Target, a gas vesicle protein from Streptomyces: MIGFVGWVLRRVVAEAERVYYDPATVQGELKALEEQLTSGLVDEAEFDRREDELLDRLAEVRRRNDGNGTA

Starting nanobody binder, numbered sequentially along its chain: QVQLVESGGGSAQPGGSLRLSCAVSGSIDGLRALGWFRQAPGKQRELVARIYAITGSINYADSVKGRFTISRDNGWNTVYLQSNSLKPEDSAVYYCNVKRRDSETGEVYDYWGQGTQVTVSS

Nothing was measured at the bench, so all structures and binding outcomes here are computed predictions.

## Trial 1

With Y52W in CDR2 and V108I in CDR3, the binder was predicted to bind far more tightly than the starting design, and it became the running best. Trp52 lay against the target's Glu34, Leu37 and Phe47, as tyrosine had, and Ile108 kept valine's contact with target Asp48. The larger side chains may have covered the same surfaces more fully, though their separate contributions were unknown.

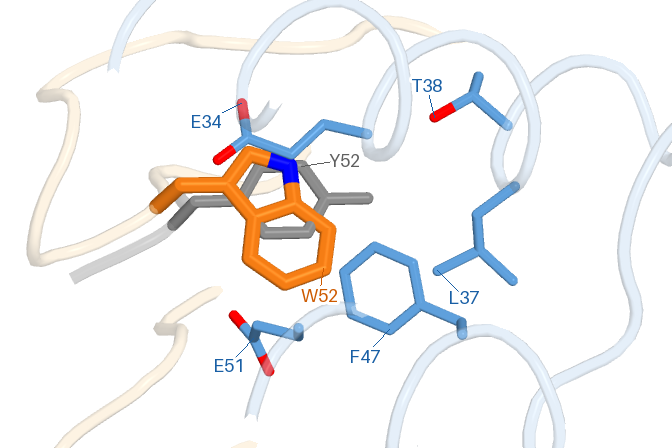
Y52W beside target Glu34, Leu37 and Phe47, with the old side chain gray, the new one orange and target residues blue. Dashes in these pictures mark polar contacts in a single prediction; the text goes by what most predictions agree on, which may be fewer bonds.

## Trial 2

R32Q in CDR1 and I54R in CDR2 were predicted to impair binding severely. In the running best, Arg32 formed salt bridges with target Glu51 and Asp52, and both Arg32 and Ile54 rested against target Leu55. The variant could not be placed reliably on the target. Removing a charge from an acidic patch and adding one beside a leucine were both plausible costs.

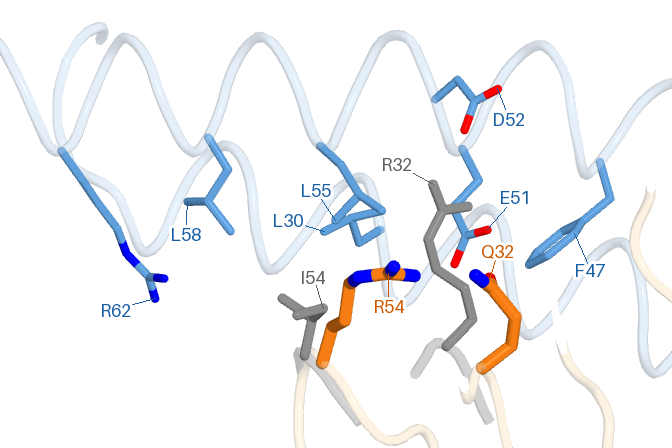
I54R and R32Q, with target Glu51, Asp52, Leu55, Leu58 and Arg62.

## Trial 3

The predicted effect of N59D in CDR2 with the reversion I108V was strongly negative. Asp59 preserved asparagine's hydrogen bond to target Thr38 but no longer packed against it, while Val108 still met target Asp48. A new carboxylate was probably unwelcome near the target's acidic residues, and the smaller valine may have given back part of the earlier gain.

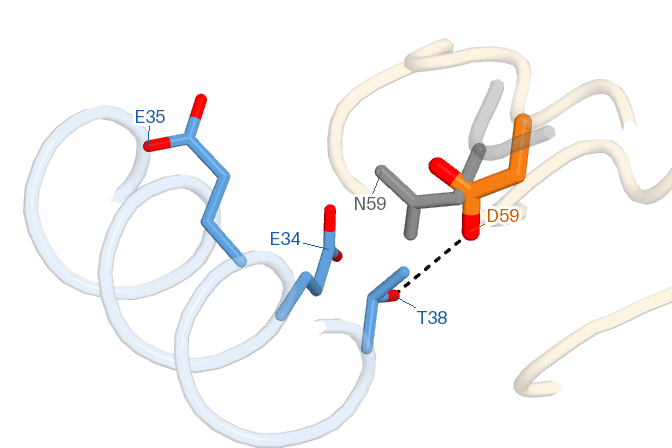
N59D near target Glu34, Glu35 and Thr38.

## Trial 4

A variant carrying W52Y and S57F, both in CDR2, was predicted to bind much more weakly. Phe57 gave up serine's hydrogen bond to target Glu34 and occupied the Glu34, Leu37 and Phe47 patch formerly held by the binder's Trp52. Tyr52 sat against target Phe47 and Glu51 instead.

The binder shifted as a whole, and its Arg32 lost target Glu51 while reaching target Asp56. New contacts, including a salt bridge from binder Arg50 to target Asp48, apparently did not compensate.

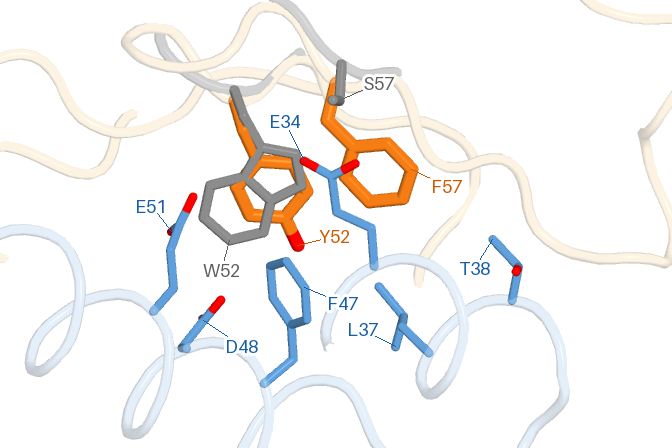
W52Y and S57F with target Glu34, Leu37, Phe47 and Glu51, the old binder laid onto the new pose.

## Trial 5

W52F and S57T, a more conservative pair, were predicted to impair binding. Phe52 touched the same target residues as tryptophan, and Thr57 retained the hydrogen bond to target Glu34. Elsewhere, binder Asn59 lost its hydrogen bond to target Thr38, and binder Arg101 gained a salt bridge to target Asp56. The smaller ring or the missing hydrogen bond could have accounted for the decline.

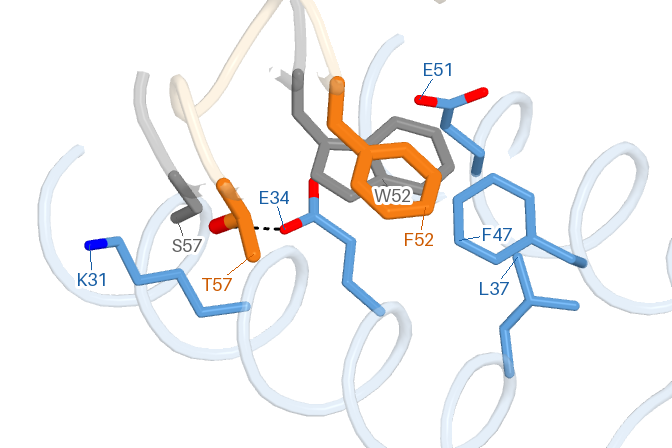
W52F and S57T alongside target Lys31, Glu34, Leu37 and Phe47.

## Trial 6

Together, S57G and I108S had a negative predicted effect. Lacking a hydroxyl, Gly57 lost the hydrogen bond to target Glu34 and only grazed that residue and Lys31. Ser108 hardly reached target Asp48, where isoleucine had packed. Both mutations trimmed away contact, so either could have been responsible.

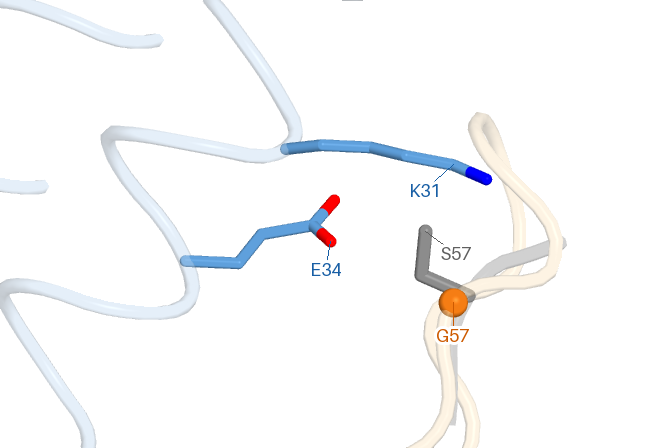
S57G next to target Lys31 and Glu34.

## Trial 7

I54V in CDR2 and Y109E in CDR3 were predicted to improve binding, and both entered the running best. Val54 stayed against target Leu55 and added a backbone hydrogen bond to target Gln27, perhaps because the shorter side chain let the loop settle closer. Binder position 109 had no persistent target contact as either tyrosine or glutamate, although an indirect contribution remained possible.

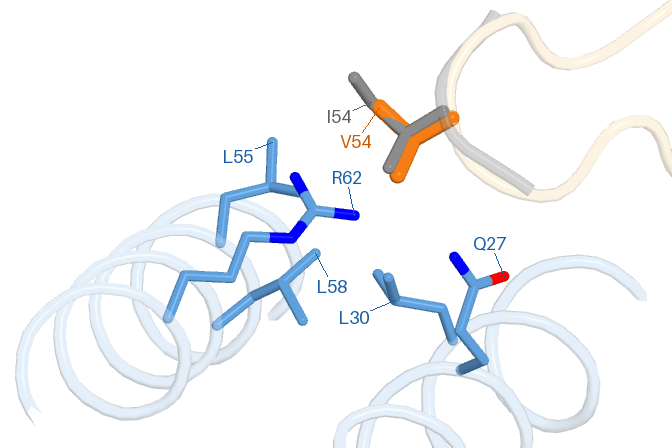
I54V among target Gln27, Leu30, Leu55 and Leu58.

## Trial 8

R32S with I108L left predicted binding about the same, and the pair was not kept. Ser32 hydrogen-bonded to target Glu51 in place of arginine's salt bridges and packing. Leu108 kept the contact with target Asp48, added a backbone hydrogen bond to it and reached target Phe47.

Binder Arg101 also took over from Lys99 in pairing with target Asp48, while binder Ser57 lost its hydrogen bond to target Glu34. Gains and losses seemed to cancel, suggesting that Arg32 was replaceable when other contacts rearranged.

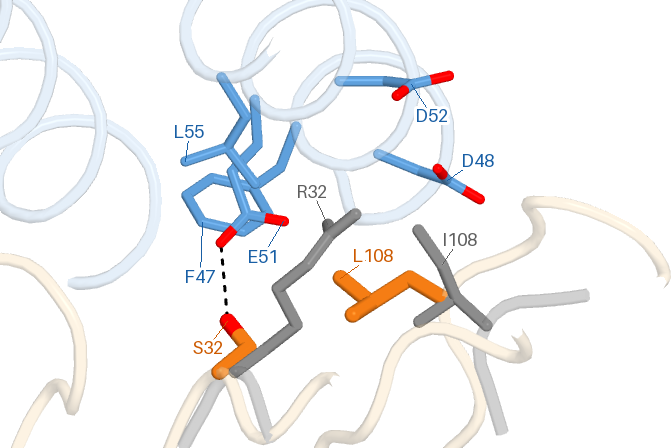
R32S and I108L with target Phe47, Asp48, Glu51 and Asp52.

## Trial 9

The CDR2 mutations R50M and S57N were predicted to weaken binding greatly. Arg50 had only brushed target Leu37, Thr38 and Glu44, and Met50 made no lasting contact. Asn57 still hydrogen-bonded to target Glu34 and also touched target Lys31. However, binder Arg32 came away from target Leu55, and binder Lys99 lost its salt bridge to target Asp48. Arginine's charge at position 50 may have mattered more than its light contacts implied.

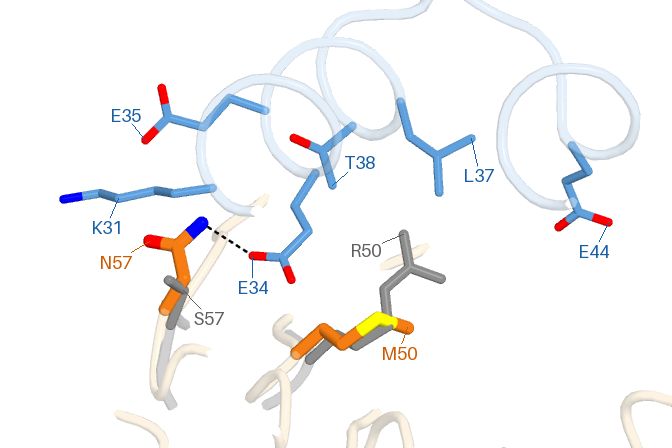
S57N and R50M near target Lys31, Glu34, Thr38 and Glu44.

## Trial 10

For V54L in CDR2 with R101K in CDR3, the predicted effect was large and negative. Val54 had contacted target Gln27 and Leu55, and Arg101 had formed a salt bridge with target Asp52. No dependable arrangement emerged for the variant, so contacts could not explain why two chemically mild mutations cost so much.

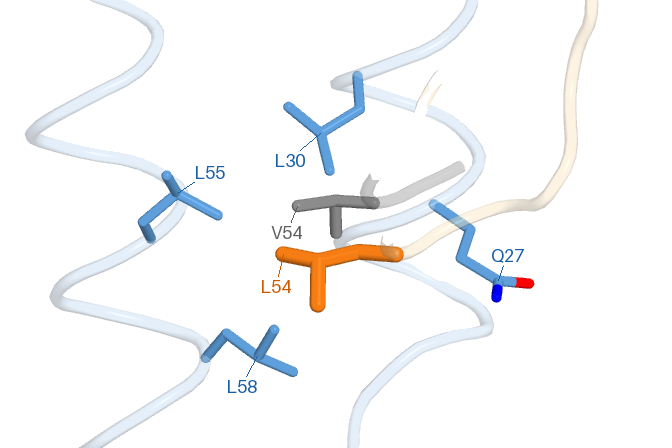
V54L with target Gln27, Leu30, Leu55 and Leu58.

## Trial 11

After S57L and N59V, the binder was predicted to bind far more weakly. Serine and asparagine had hydrogen-bonded to target Glu34 and Thr38, respectively. Leu57 merely skimmed target Lys31, Glu34 and Glu35, and Val59 kept only the packing against target Thr38. Neither new side chain could form a hydrogen bond, which probably made them poor partners for this polar stretch of helix.

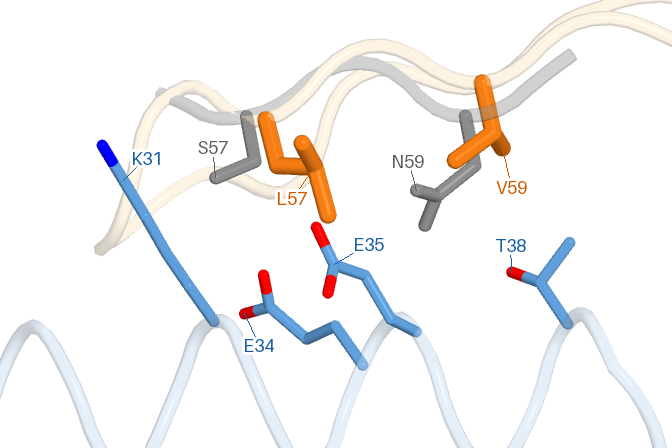
S57L and N59V beside target Lys31, Glu34, Glu35 and Thr38.

## Trial 12

R50Y plus S57R was predicted to impair binding heavily. The mutations replaced an arginine lying loosely near target Glu44 and the serine that hydrogen-bonded to target Glu34. The variant's placement was too uncertain to assign new contacts. Arginine at binder position 57 might have seemed a match for the nearby glutamates, but it did not rescue this combination.

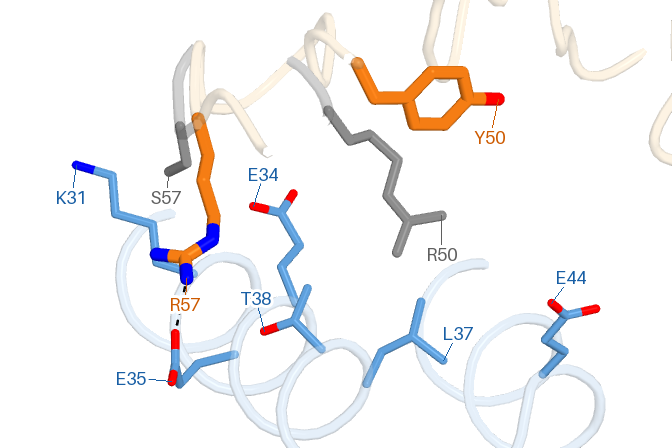
S57R and R50Y with target Glu34, Glu35, Thr38 and Glu44.

## Trial 13

Combining W52F and R101K had a strongly negative predicted effect. Phe52 still lay on target Glu34, Leu37 and Phe47, and Lys101 kept the salt bridge to target Asp52, so the contacts offered no clear explanation. Each mutation had already appeared in an unfavorable pair. That hinted at a preference for the broader indole and guanidinium groups, though neither mutation was tried alone.

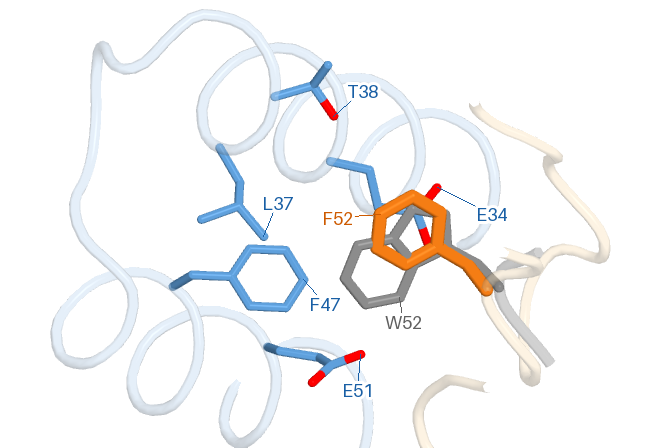
W52F against target Glu34, Leu37 and Phe47.

## Trial 14

The variant with N59L and I108F was predicted to bind much more weakly. Asn59 had hydrogen-bonded to and packed against target Thr38, while Ile108 had rested on target Asp48. The new complex could not be modelled reliably. Leucine's side chain had no way to reproduce the hydrogen bond, and phenylalanine may have been too bulky, but both explanations were conjecture.

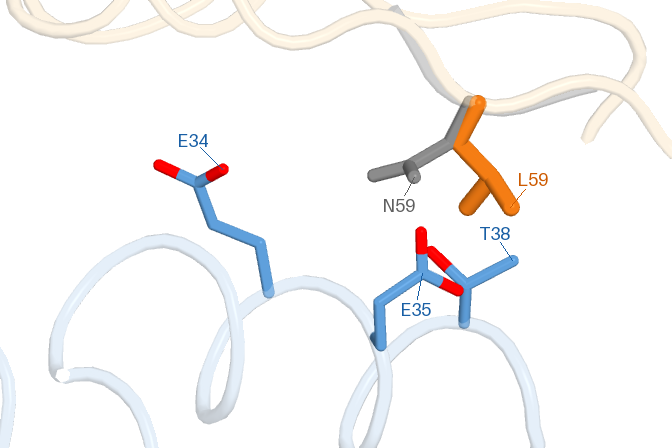
N59L with target Glu34, Glu35 and Thr38, the variant laid onto the earlier design's pose.

## Trial 15

R32K in CDR1 and K99Y in CDR3 were predicted to impair binding sharply. Lys32 paired with target Asp48 and Glu51, abandoning arginine's contacts with target Asp52 and Leu55. Tyr99 exchanged lysine's salt bridges to target Glu44 and Asp48 for packing against Glu44 and Phe47 and a hydrogen bond to the Glu44 backbone. Binder Asp110 also ended up close to target Glu44, so removing the positive charge may have left two carboxylates repelling each other.

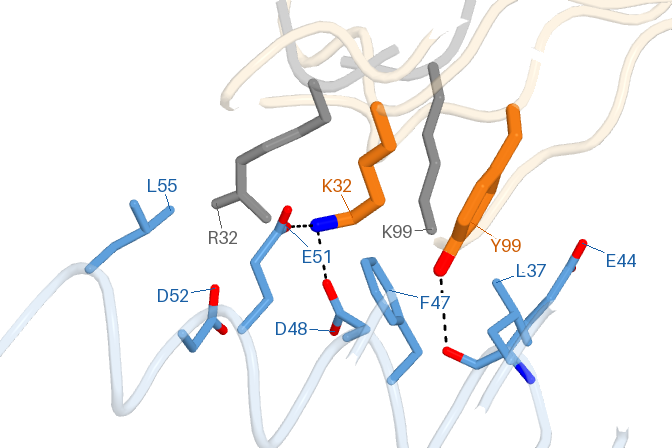
R32K and K99Y among target Glu44, Phe47, Asp48, Glu51 and Asp52.

## Trial 16

With R100K and D110H in CDR3, the binder was predicted to bind more tightly, and it became the running best. Neither arginine nor lysine at position 100 engaged the target consistently. Asp110 had not done so either, whereas His110 formed a hydrogen bond to target Glu44. Replacing a negative charge with a hydrogen-bond donor near that glutamate was a plausible source of the gain, although R100K could have contributed.

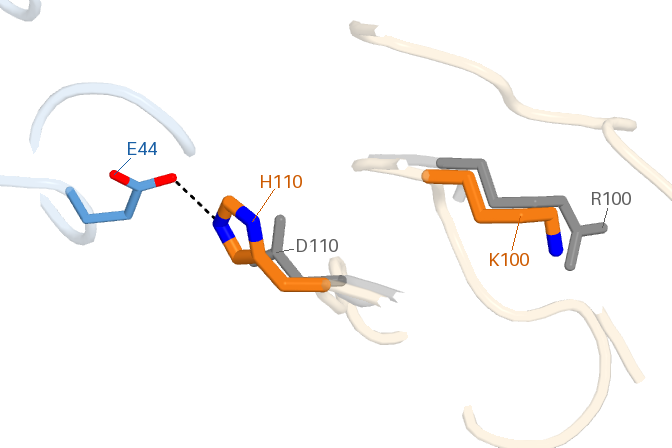
D110H and R100K with target Glu44.

## Trial 17

The predicted effect of N59W and I108P was very negative. Trp59 leaned on target Thr38 without asparagine's hydrogen bond, and Pro108 remained against target Asp48. The lost bond may have mattered, as may the restriction that proline placed on the CDR3 backbone.

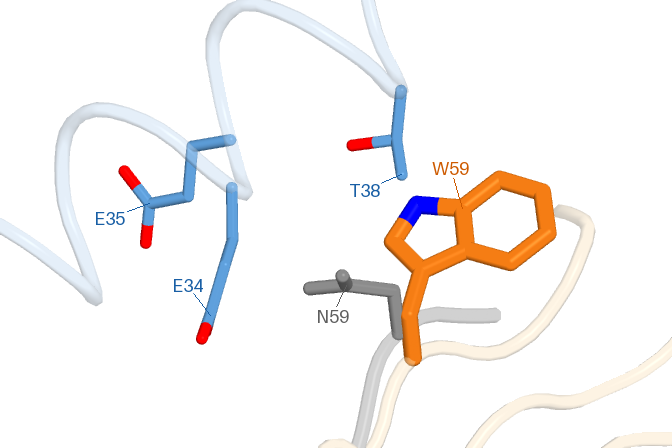
N59W alongside target Glu34, Glu35 and Thr38.

## Trial 18

L34I in CDR1 and I108L in CDR3 made essentially no difference to predicted binding and were not carried forward. Binder position 34 had no sustained target contact before or after, and Leu108 met target Asp48 as isoleucine had. Together with trial 8, this suggested that position 108 tolerated either isomer.

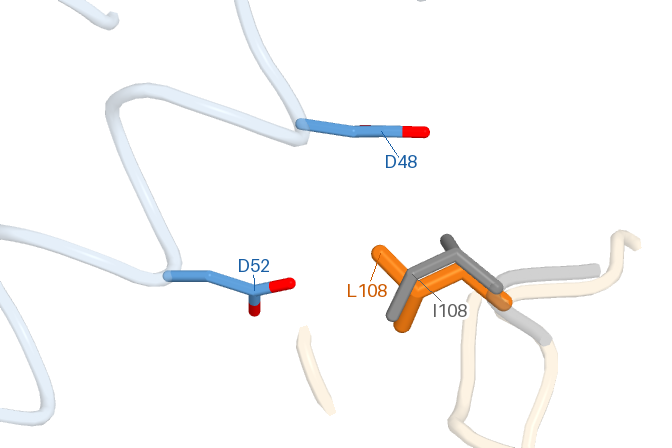
I108L near target Asp48 and Asp52.

## The overall best design

The overall best came from trial 16: QVQLVESGGGSAQPGGSLRLSCAVSGSIDGLRALGWFRQAPGKQRELVARIWAVTGSINYADSVKGRFTISRDNGWNTVYLQSNSLKPEDSAVYYCNVKKRDSETGEIEHYWGQGTQVTVSS

It carried Y52W, I54V, R100K, V108I, Y109E and D110H. It was predicted to bind far more tightly than the starting design, and its interface was modelled with confidence.

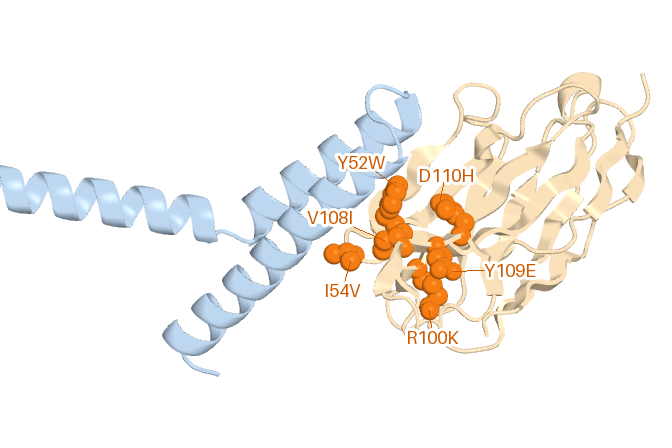
The whole final complex, with the target pale blue, the binder pale orange and side chains that differ from the start as orange spheres.

## What the predictions favored

In CDR2, the predictions favored tryptophan at binder position 52, covering target Glu34, Leu37 and Phe47, and a compact valine at 54 against target Leu55. The valine's backbone hydrogen bond to target Gln27 did not persist in the final complex. Small polar side chains suited the adjacent surface: binder Thr55, which was never varied, and Ser57 hydrogen-bonded to target Glu34, while binder Asn59 and Arg50 did so to target Thr38.

The target's acidic stretch was best matched by positive charges and hydrogen-bond donors. Binder Arg32 paired with target Glu51 and Asp52, Lys99 with target Glu44 and Asp48, Arg101 with target Asp52, and His110 with target Glu44. Isoleucine or leucine at binder position 108 supplied packing against target Asp48.

Because mutations came in pairs, the warnings for single binder positions were tentative. The predictions disfavored designs with a smaller ring at 52, leucine or arginine at 54, or any tested replacement of Arg50, Ser57, Asn59, Lys99 or Arg101. Preserving charge was no guarantee, since every pair that put lysine in place of Arg32 or Arg101 was predicted to bind far more weakly.